Designing a nanobody against a DUF317 domain-containing protein

The target is a DUF317 domain-containing protein: MNWASWTTSGVYAGAGGVRTEEVGILAGDLTVHTTWSDGQASVAVQYSGSSDWFTLAGSPVPCPSEEESRAFHQSVVEAVRAGDGATVPVAGSPPEPPPPPAP

The starting nanobody, numbered sequentially along its chain: EVQLVESGGGLVQAGGSLRLFCAASGFTFNLQYFAWLRQAPGKRREWVAMIDLIGIARYADSVKDRFTISRDNAKNTVSLQMNSLKPEDTAIYFCAAGSTGYTPHEIEFDHWGQGTQVTVSS

Computed backbone of the complex, before any changes:
Amino acid sequence: MNWASWTTSGVYAGAGGVRTEEVGILAGDLTVHTTWSDGQASVAVQYSGSSDWFTLAGSPVPCPSEEESRAFHQSVVEAVRAGDGATVPVAGSPPEPPPPPAP
Amino acid sequence: EVQLVESGGGLVQAGGSLRLFCAASGFTFNLQYFAWLRQAPGKRREWVAMIDLIGIARYADSVKDRFTISRDNAKNTVSLQMNSLKPEDTAIYFCAAGSTGYTPHEIEFDHWGQGTQVTVSS
């Protein structure tokens, strides 16, 4: 067991976008790419179809297994869709009930 | 639609080198991961090398340190440099592309080339 890669394109960032290490906030149609290796997960994002990849803030994080990396990637996609300056969620965290809709 | 065309195959002596090229056409090259796979007579097709969207390369143990995969997003090409070739590297080599997640155990490809023959003589 040594590596995995997960990609989801067409992920529209929610209001407030996502925070990256290199260029700050990204918003719009993003592609999310998660790489897992040696117990760590790293997350990169790009404007879909562009050639520049940026590091989602908080990456890399511990991620102990290939199967957990699949679930982690889905949680990242959900965080990106939520927006609000999203950073990498902690792997394996249970979902919290959403607050009532407001904005 | 995505089309993949391999070239660069041929006959080479053991210990030699060969470089394969895969020309890709289509609207989403930069959203694809690419791989080289090979199939020797009487054997199942096996992946050999893979390069993801951000340029991270992975290799099968049998070719590690001898083969190098690369991609050129400006030219829509993928290449495989094969050094220190051995007779057991004899196979049809296929270029393939995919857009979903993968692991060493679960690799799925949406598009395939027709293959190019590599023959390594002893």

All structures and binding outcomes here are computational predictions, and none comes from an experiment.

1. The first candidate carries Leu53→Tyr + Ser99→Ile + Tyr102→Ala, and its predicted binding is weaker than that of the starting nanobody, which remains the template, the best design so far. In the template, Leu53 of CDR2 rests against target Trp53, while in CDR3 Ser99 grazes target Thr7 and Tyr102 lies against target Trp3 and Ser5. The candidate cannot be placed reliably, and the effects of its substitutions cannot be separated.

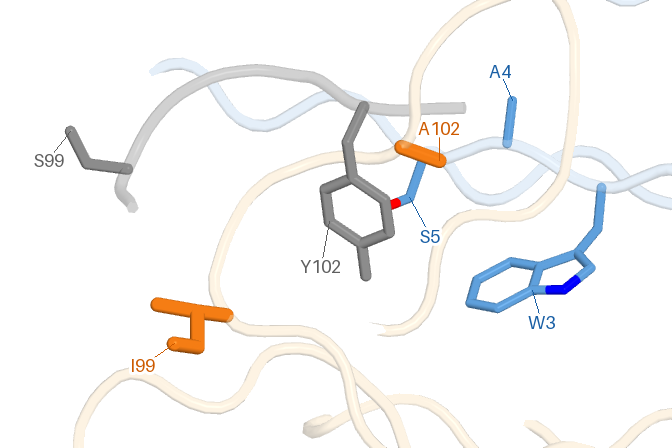
Tyr102→Ala and Ser99→Ile beside target Trp3, Ala4 and Ser5, with old side chains in gray, new ones in orange and target residues in blue. In every panel, a dashed line is a polar contact in that particular model; only those that persist from model to model count as bonds in the text.

2. Leu53→Val, modelled against the target, gives essentially no change in affinity. Valine keeps the contact with target Trp53 and adds one with target His33. A shorter aliphatic side chain seems sufficient for this aromatic patch, but it offers no clear advantage here, and the template keeps leucine.

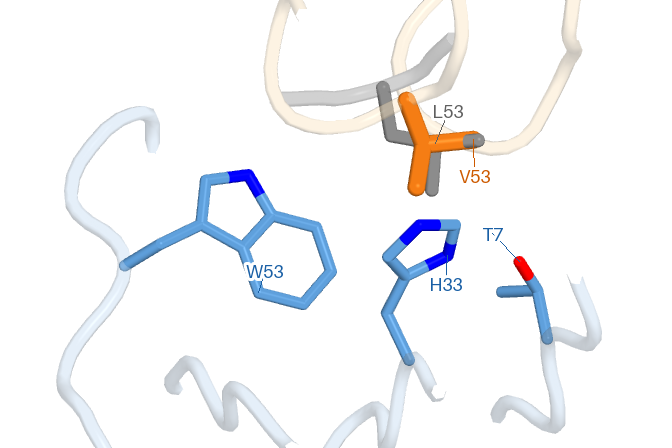
Leu53→Val with target Thr7, His33 and Trp53.

3. Tyr102→Ser is expected to weaken the complex. The template's tyrosine both leans on target Trp3 and Ser5 and makes a main-chain hydrogen bond with that serine. The substitution could in principle preserve the bond, so lost nonpolar surface against the indole is the likelier cost, although the candidate's geometry is too uncertain to confirm it.

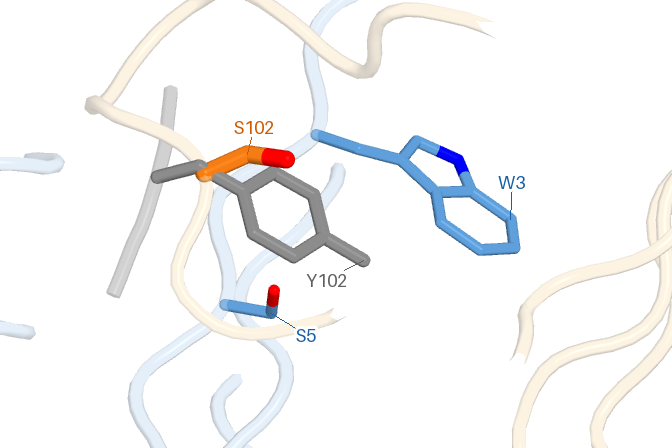
Tyr102→Ser beside target Trp3 and Ser5.

4. With Asn30→His, the template remains the better predicted binder. Asn30, in CDR1, hydrogen-bonds to the backbone of target Gly49 and Ser50. An imidazole may be unable to reproduce the amide's geometry against this loop, but there is no dependable model of where it sits.

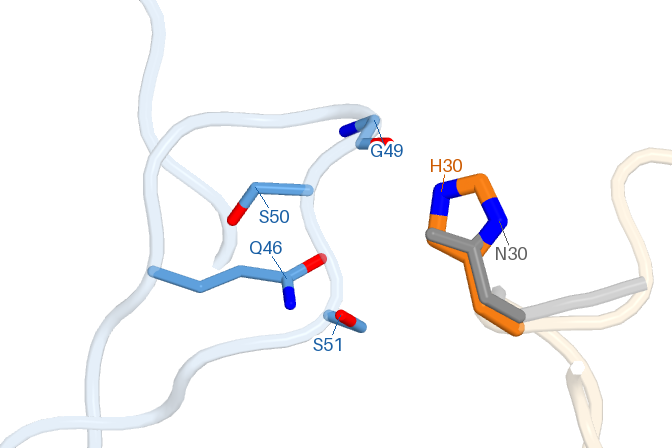
Asn30→His near target Gln46, Gly49, Ser50 and Ser51.

5. The His105→Leu candidate is predicted to bind less strongly. His105, in CDR3, only brushes target Glu66, and the leucine's position is unresolved, so the contacts explain little. A hydrophobic side chain may simply be a poor neighbour for that carboxylate.

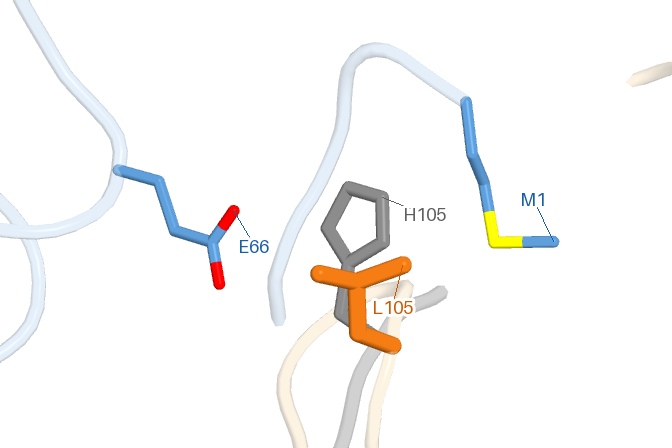
His105→Leu with target Met1 and Glu66.

6. For Leu31→Val, computed binding is weaker than the template's. Leu31 of CDR1 sits against target Gly49, where the absence of a side chain allows a close approach to the backbone. Valine is shorter and may not reach, though the candidate yields no trustworthy arrangement to check this against.

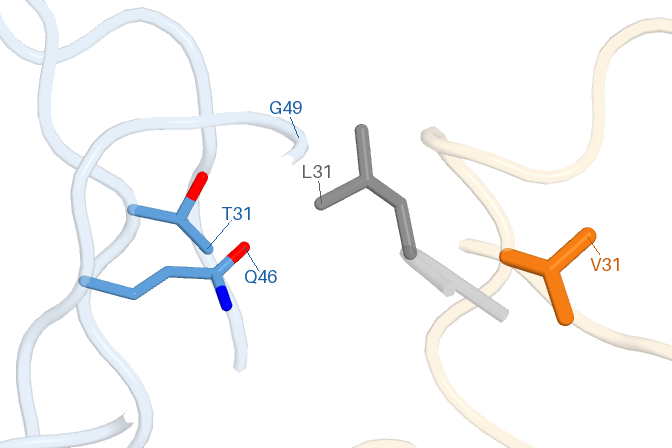
Leu31→Val laid onto the template's pose, with target Thr31, Gln46 and Gly49.

7. Tyr102→Ile leaves the predicted affinity about where it is. Isoleucine retains the contact with target Trp3 and the main-chain bond to target Ser5. Tyrosine's packing against that serine goes, while binder Leu53 gains a contact with target Thr7. A sizeable aliphatic group can apparently stand in for the ring, but the template is unchanged.

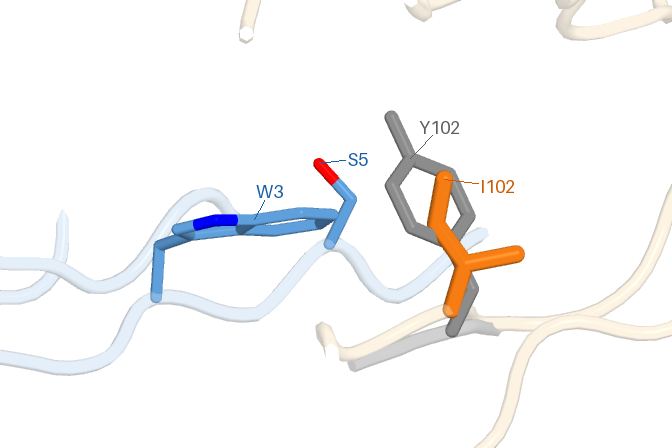
Tyr102→Ile beside target Trp3 and Ser5.

8. Tyr102→Thr is expected to loosen the complex, and it is not kept. No reliable structure shows what becomes of tyrosine's contacts with target Trp3 and Ser5. Threonine is β-branched like isoleucine, yet smaller and polar, and it fares like serine. This suggests that binder position 102 needs hydrophobic bulk.

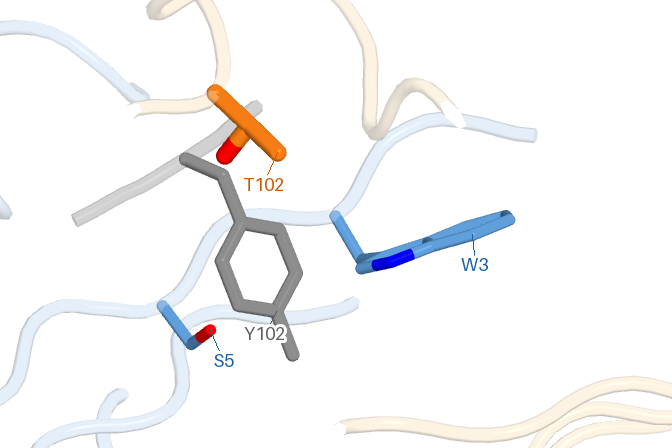
Tyr102→Thr with target Trp3 and Ser5.

9. With Pro104→Thr, the candidate roughly matches the template as a predicted binder. Pro104 of CDR3 lies against target Trp3, and whether threonine does the same is unclear because the candidate's placement is uncertain. The proline ring may be dispensable, but with no gain the template stays as it is.

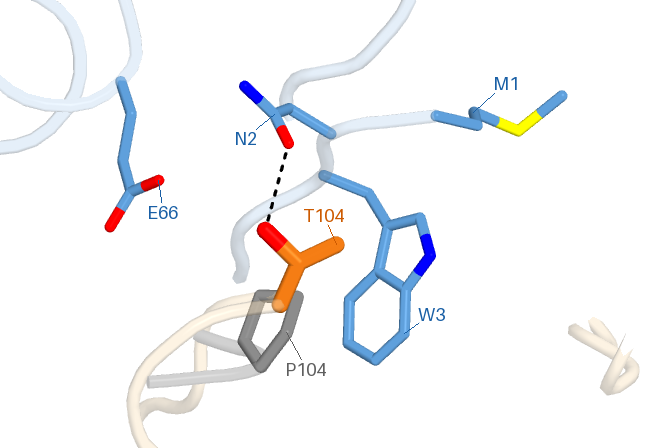
Pro104→Thr among target Met1, Asn2, Trp3 and Glu66.

10. The Asn30→Gln + Leu31→Ile + Ile56→Val candidate is computed to bind less tightly. In the template, Asn30 and Leu31 engage the target loop around Gly49, and Ile56 of CDR2 touches target Thr35. Each substitution preserves chemical character while altering length or branching, so shape may matter at one or more of these sites. Without a credible model of the complex, it is unclear which.

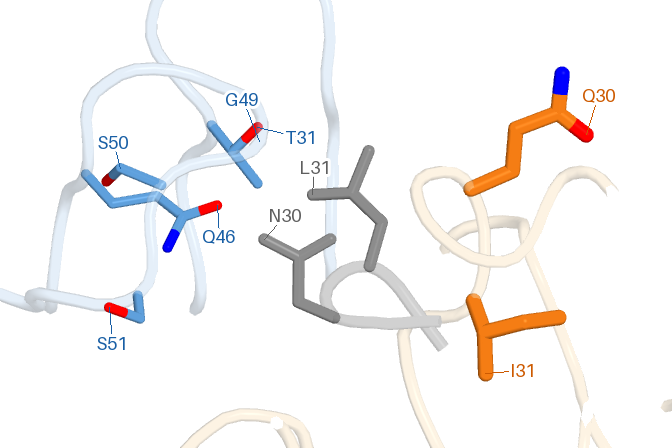
Asn30→Gln and Leu31→Ile superposed on the template's pose, with target Thr31, Gln46, Gly49, Ser50 and Ser51.

11. Next comes Asn30→Ser + Asp52→Leu + Pro104→Ser, whose predicted binding falls below the template's. The original residues meet the target at the Gly49 and Ser50 backbone, His33 and Trp3, respectively. Leucine cannot supply the hydrogen bond from binder Asp52 to target His33, which is one plausible cost. The new contacts are undetermined, however, and any of the substitutions could contribute.

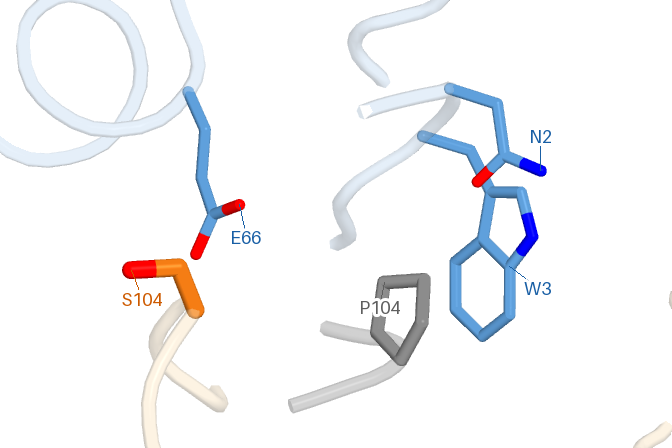
Pro104→Ser laid onto the template's pose, with target Asn2, Trp3 and Glu66.

12. Thr100→Gly + Tyr102→Ile + Pro104→Ser brings a large gain in predicted affinity and becomes the template. Where Thr100 has no consistent partner, Gly100 forms a main-chain hydrogen bond with target Thr7. Ile102 keeps the corresponding bond with target Ser5 and still touches target Trp3. Ser104 retains proline's contact with that tryptophan, adds one with target Asn2, and hydrogen-bonds to the tryptophan's backbone, including through its own main chain. Elsewhere, binder Leu53 picks up target Thr7, and binder Asn30 loses its bond to target Gly49. Alternating CDR3 residues now pair with alternating target residues, as neighbouring β-strands do. Glycine's flexibility and the backbone NH that proline lacks may both allow this, but no single substitution can take the credit, and Ile102 alone is neutral in candidate 7.

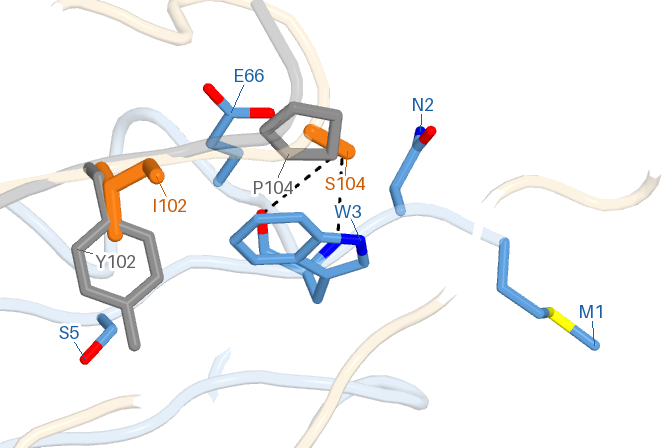
Tyr102→Ile and Pro104→Ser with target Met1, Asn2, Trp3, Ser5 and Glu66.

13. Arg58→Gly is expected to weaken the complex severely, so arginine stays. This CDR2 residue lies against target Trp3, where its long side chain could offer both nonpolar contact and a cation–π interaction. Glycine offers neither and may also loosen the local backbone, though the candidate has no well-defined binding mode to inspect.

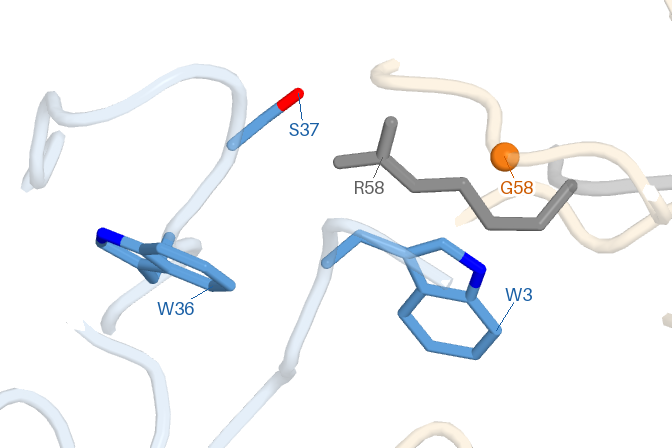
Arg58→Gly near target Trp3, Trp36 and Ser37.

14. With Ile54→Pro + Gly100→Glu + Ile102→Tyr, the template remains by far the better predicted binder. Pro54 preserves isoleucine's contacts with target His33 and Trp53. Tyr102 still meets target Trp3 and bonds to target Ser5, and it regains its packing there. Glu100, however, loses the main-chain bond to target Thr7 and finds no stable partner. That makes it the leading suspect, although proline could carry a backbone penalty of its own.

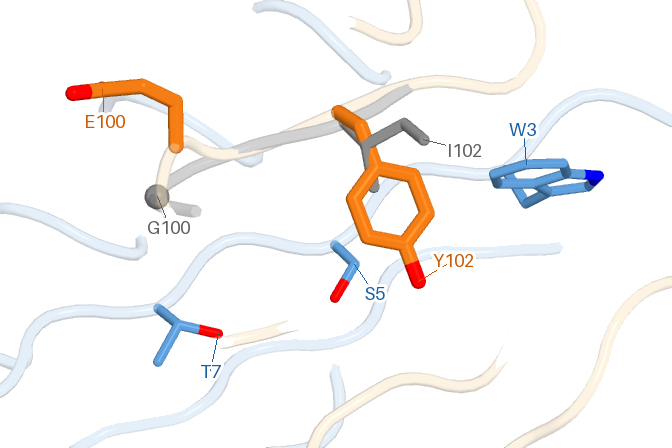
Ile102→Tyr and Gly100→Glu along target Trp3, Ser5 and Thr7.

15. The His105→Ser candidate is predicted to bind more strongly and becomes the template. In the outgoing template, His105 touches target Asn2 and hydrogen-bonds to both it and target Glu66. Serine keeps only the bond to the glutamate, so added contact does not explain the gain. A compact hydroxyl may fit the carboxylate better, consistent with the earlier loss for leucine, whose side chain cannot donate a hydrogen bond.

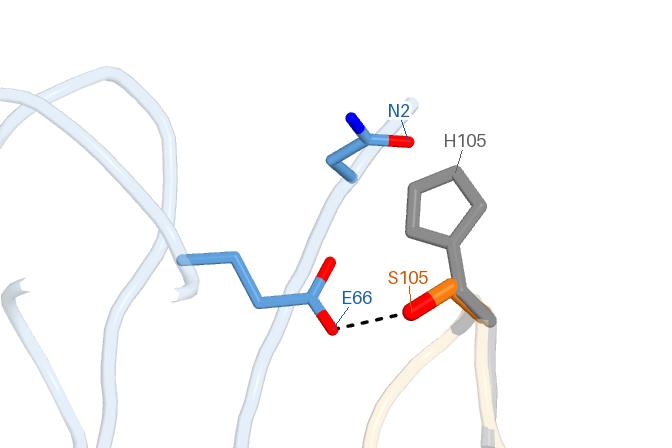
His105→Ser beside target Asn2 and Glu66.

16. For Thr103→Phe, modelled binding is far weaker than the template's, and threonine is retained. Thr103 of CDR3 nestles against target Ala4 and Trp6 while hydrogen-bonding to target Glu66, linking the strand to a helix. Phenylalanine has no hydroxyl and is probably too large for the space, although its placement cannot be established.

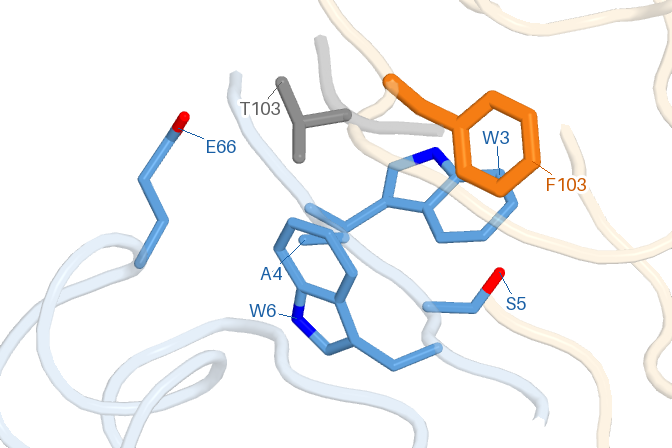
Thr103→Phe with target Trp3, Ala4, Ser5, Trp6 and Glu66.

17. Leu53→Val, modelled on the current template, gives a gain in affinity and is carried forward. Valine touches target Thr7 and Trp53 just as leucine does, but new hydrogen bonds join binder Asp52 to target Ser5 and binder Ser104 to target Glu66. The same substitution is neutral in candidate 2, so the smaller side chain may let the interface settle only once CDR3 has been remodelled.

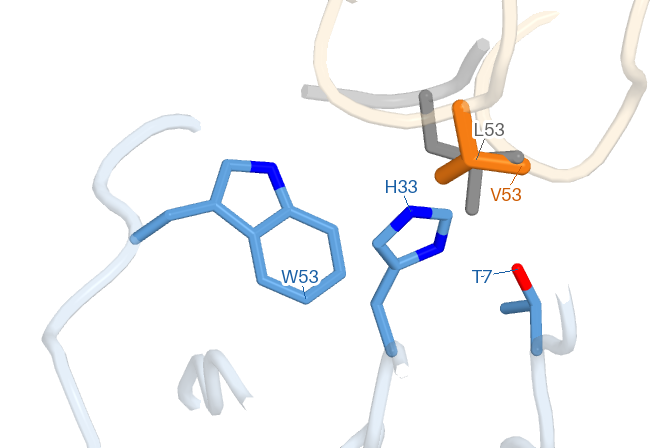
Leu53→Val beside target Thr7, His33 and Trp53.

The best design carries Leu53→Val + Thr100→Gly + Tyr102→Ile + Pro104→Ser + His105→Ser. Its interface is modelled with confidence, and it is predicted to bind far more strongly than the starting nanobody.

Its sequence is: EVQLVESGGGLVQAGGSLRLFCAASGFTFNLQYFAWLRQAPGKRREWVAMIDVIGIARYADSVKDRFTISRDNAKNTVSLQMNSLKPEDTAIYFCAAGSGGITSSEIEFDHWGQGTQVTVSS

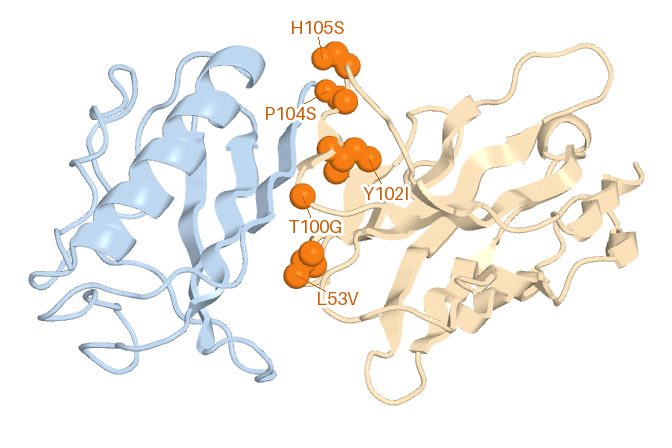
The whole final complex, with the target in pale blue, the binder in pale orange and the side chains that differ from the start as orange spheres.

Against this target, the predictions favor a CDR3 that pairs its backbone with the target strand from Trp3 to Thr7. The favored binder combination is glycine at 100, a bulky hydrophobic residue at 102 and serine at 104. Small hydroxyl side chains at binder positions 103 to 105 suit target Glu66, while binder Glu106, never varied here, forms a salt bridge with target Arg70.

They also favor surrounding target Trp3, as binder Trp47, Met50, Arg58, Ile102 and Ser104 do. In CDR2, Asp52 supplies hydrogen bonds to target Ser5 and His33, and the binder's aliphatic Val53, Ile54 and Ile56 together cover target Thr7, His33, Thr35 and Trp53.

On the binder, the predictions disfavor small polar residues at 102, phenylalanine at 103, leucine at 105 and removal of the Arg58 side chain. His30 and Val31 each cost predicted affinity in the starting background, while Leu52 and Glu100 are suspect only from combined substitutions.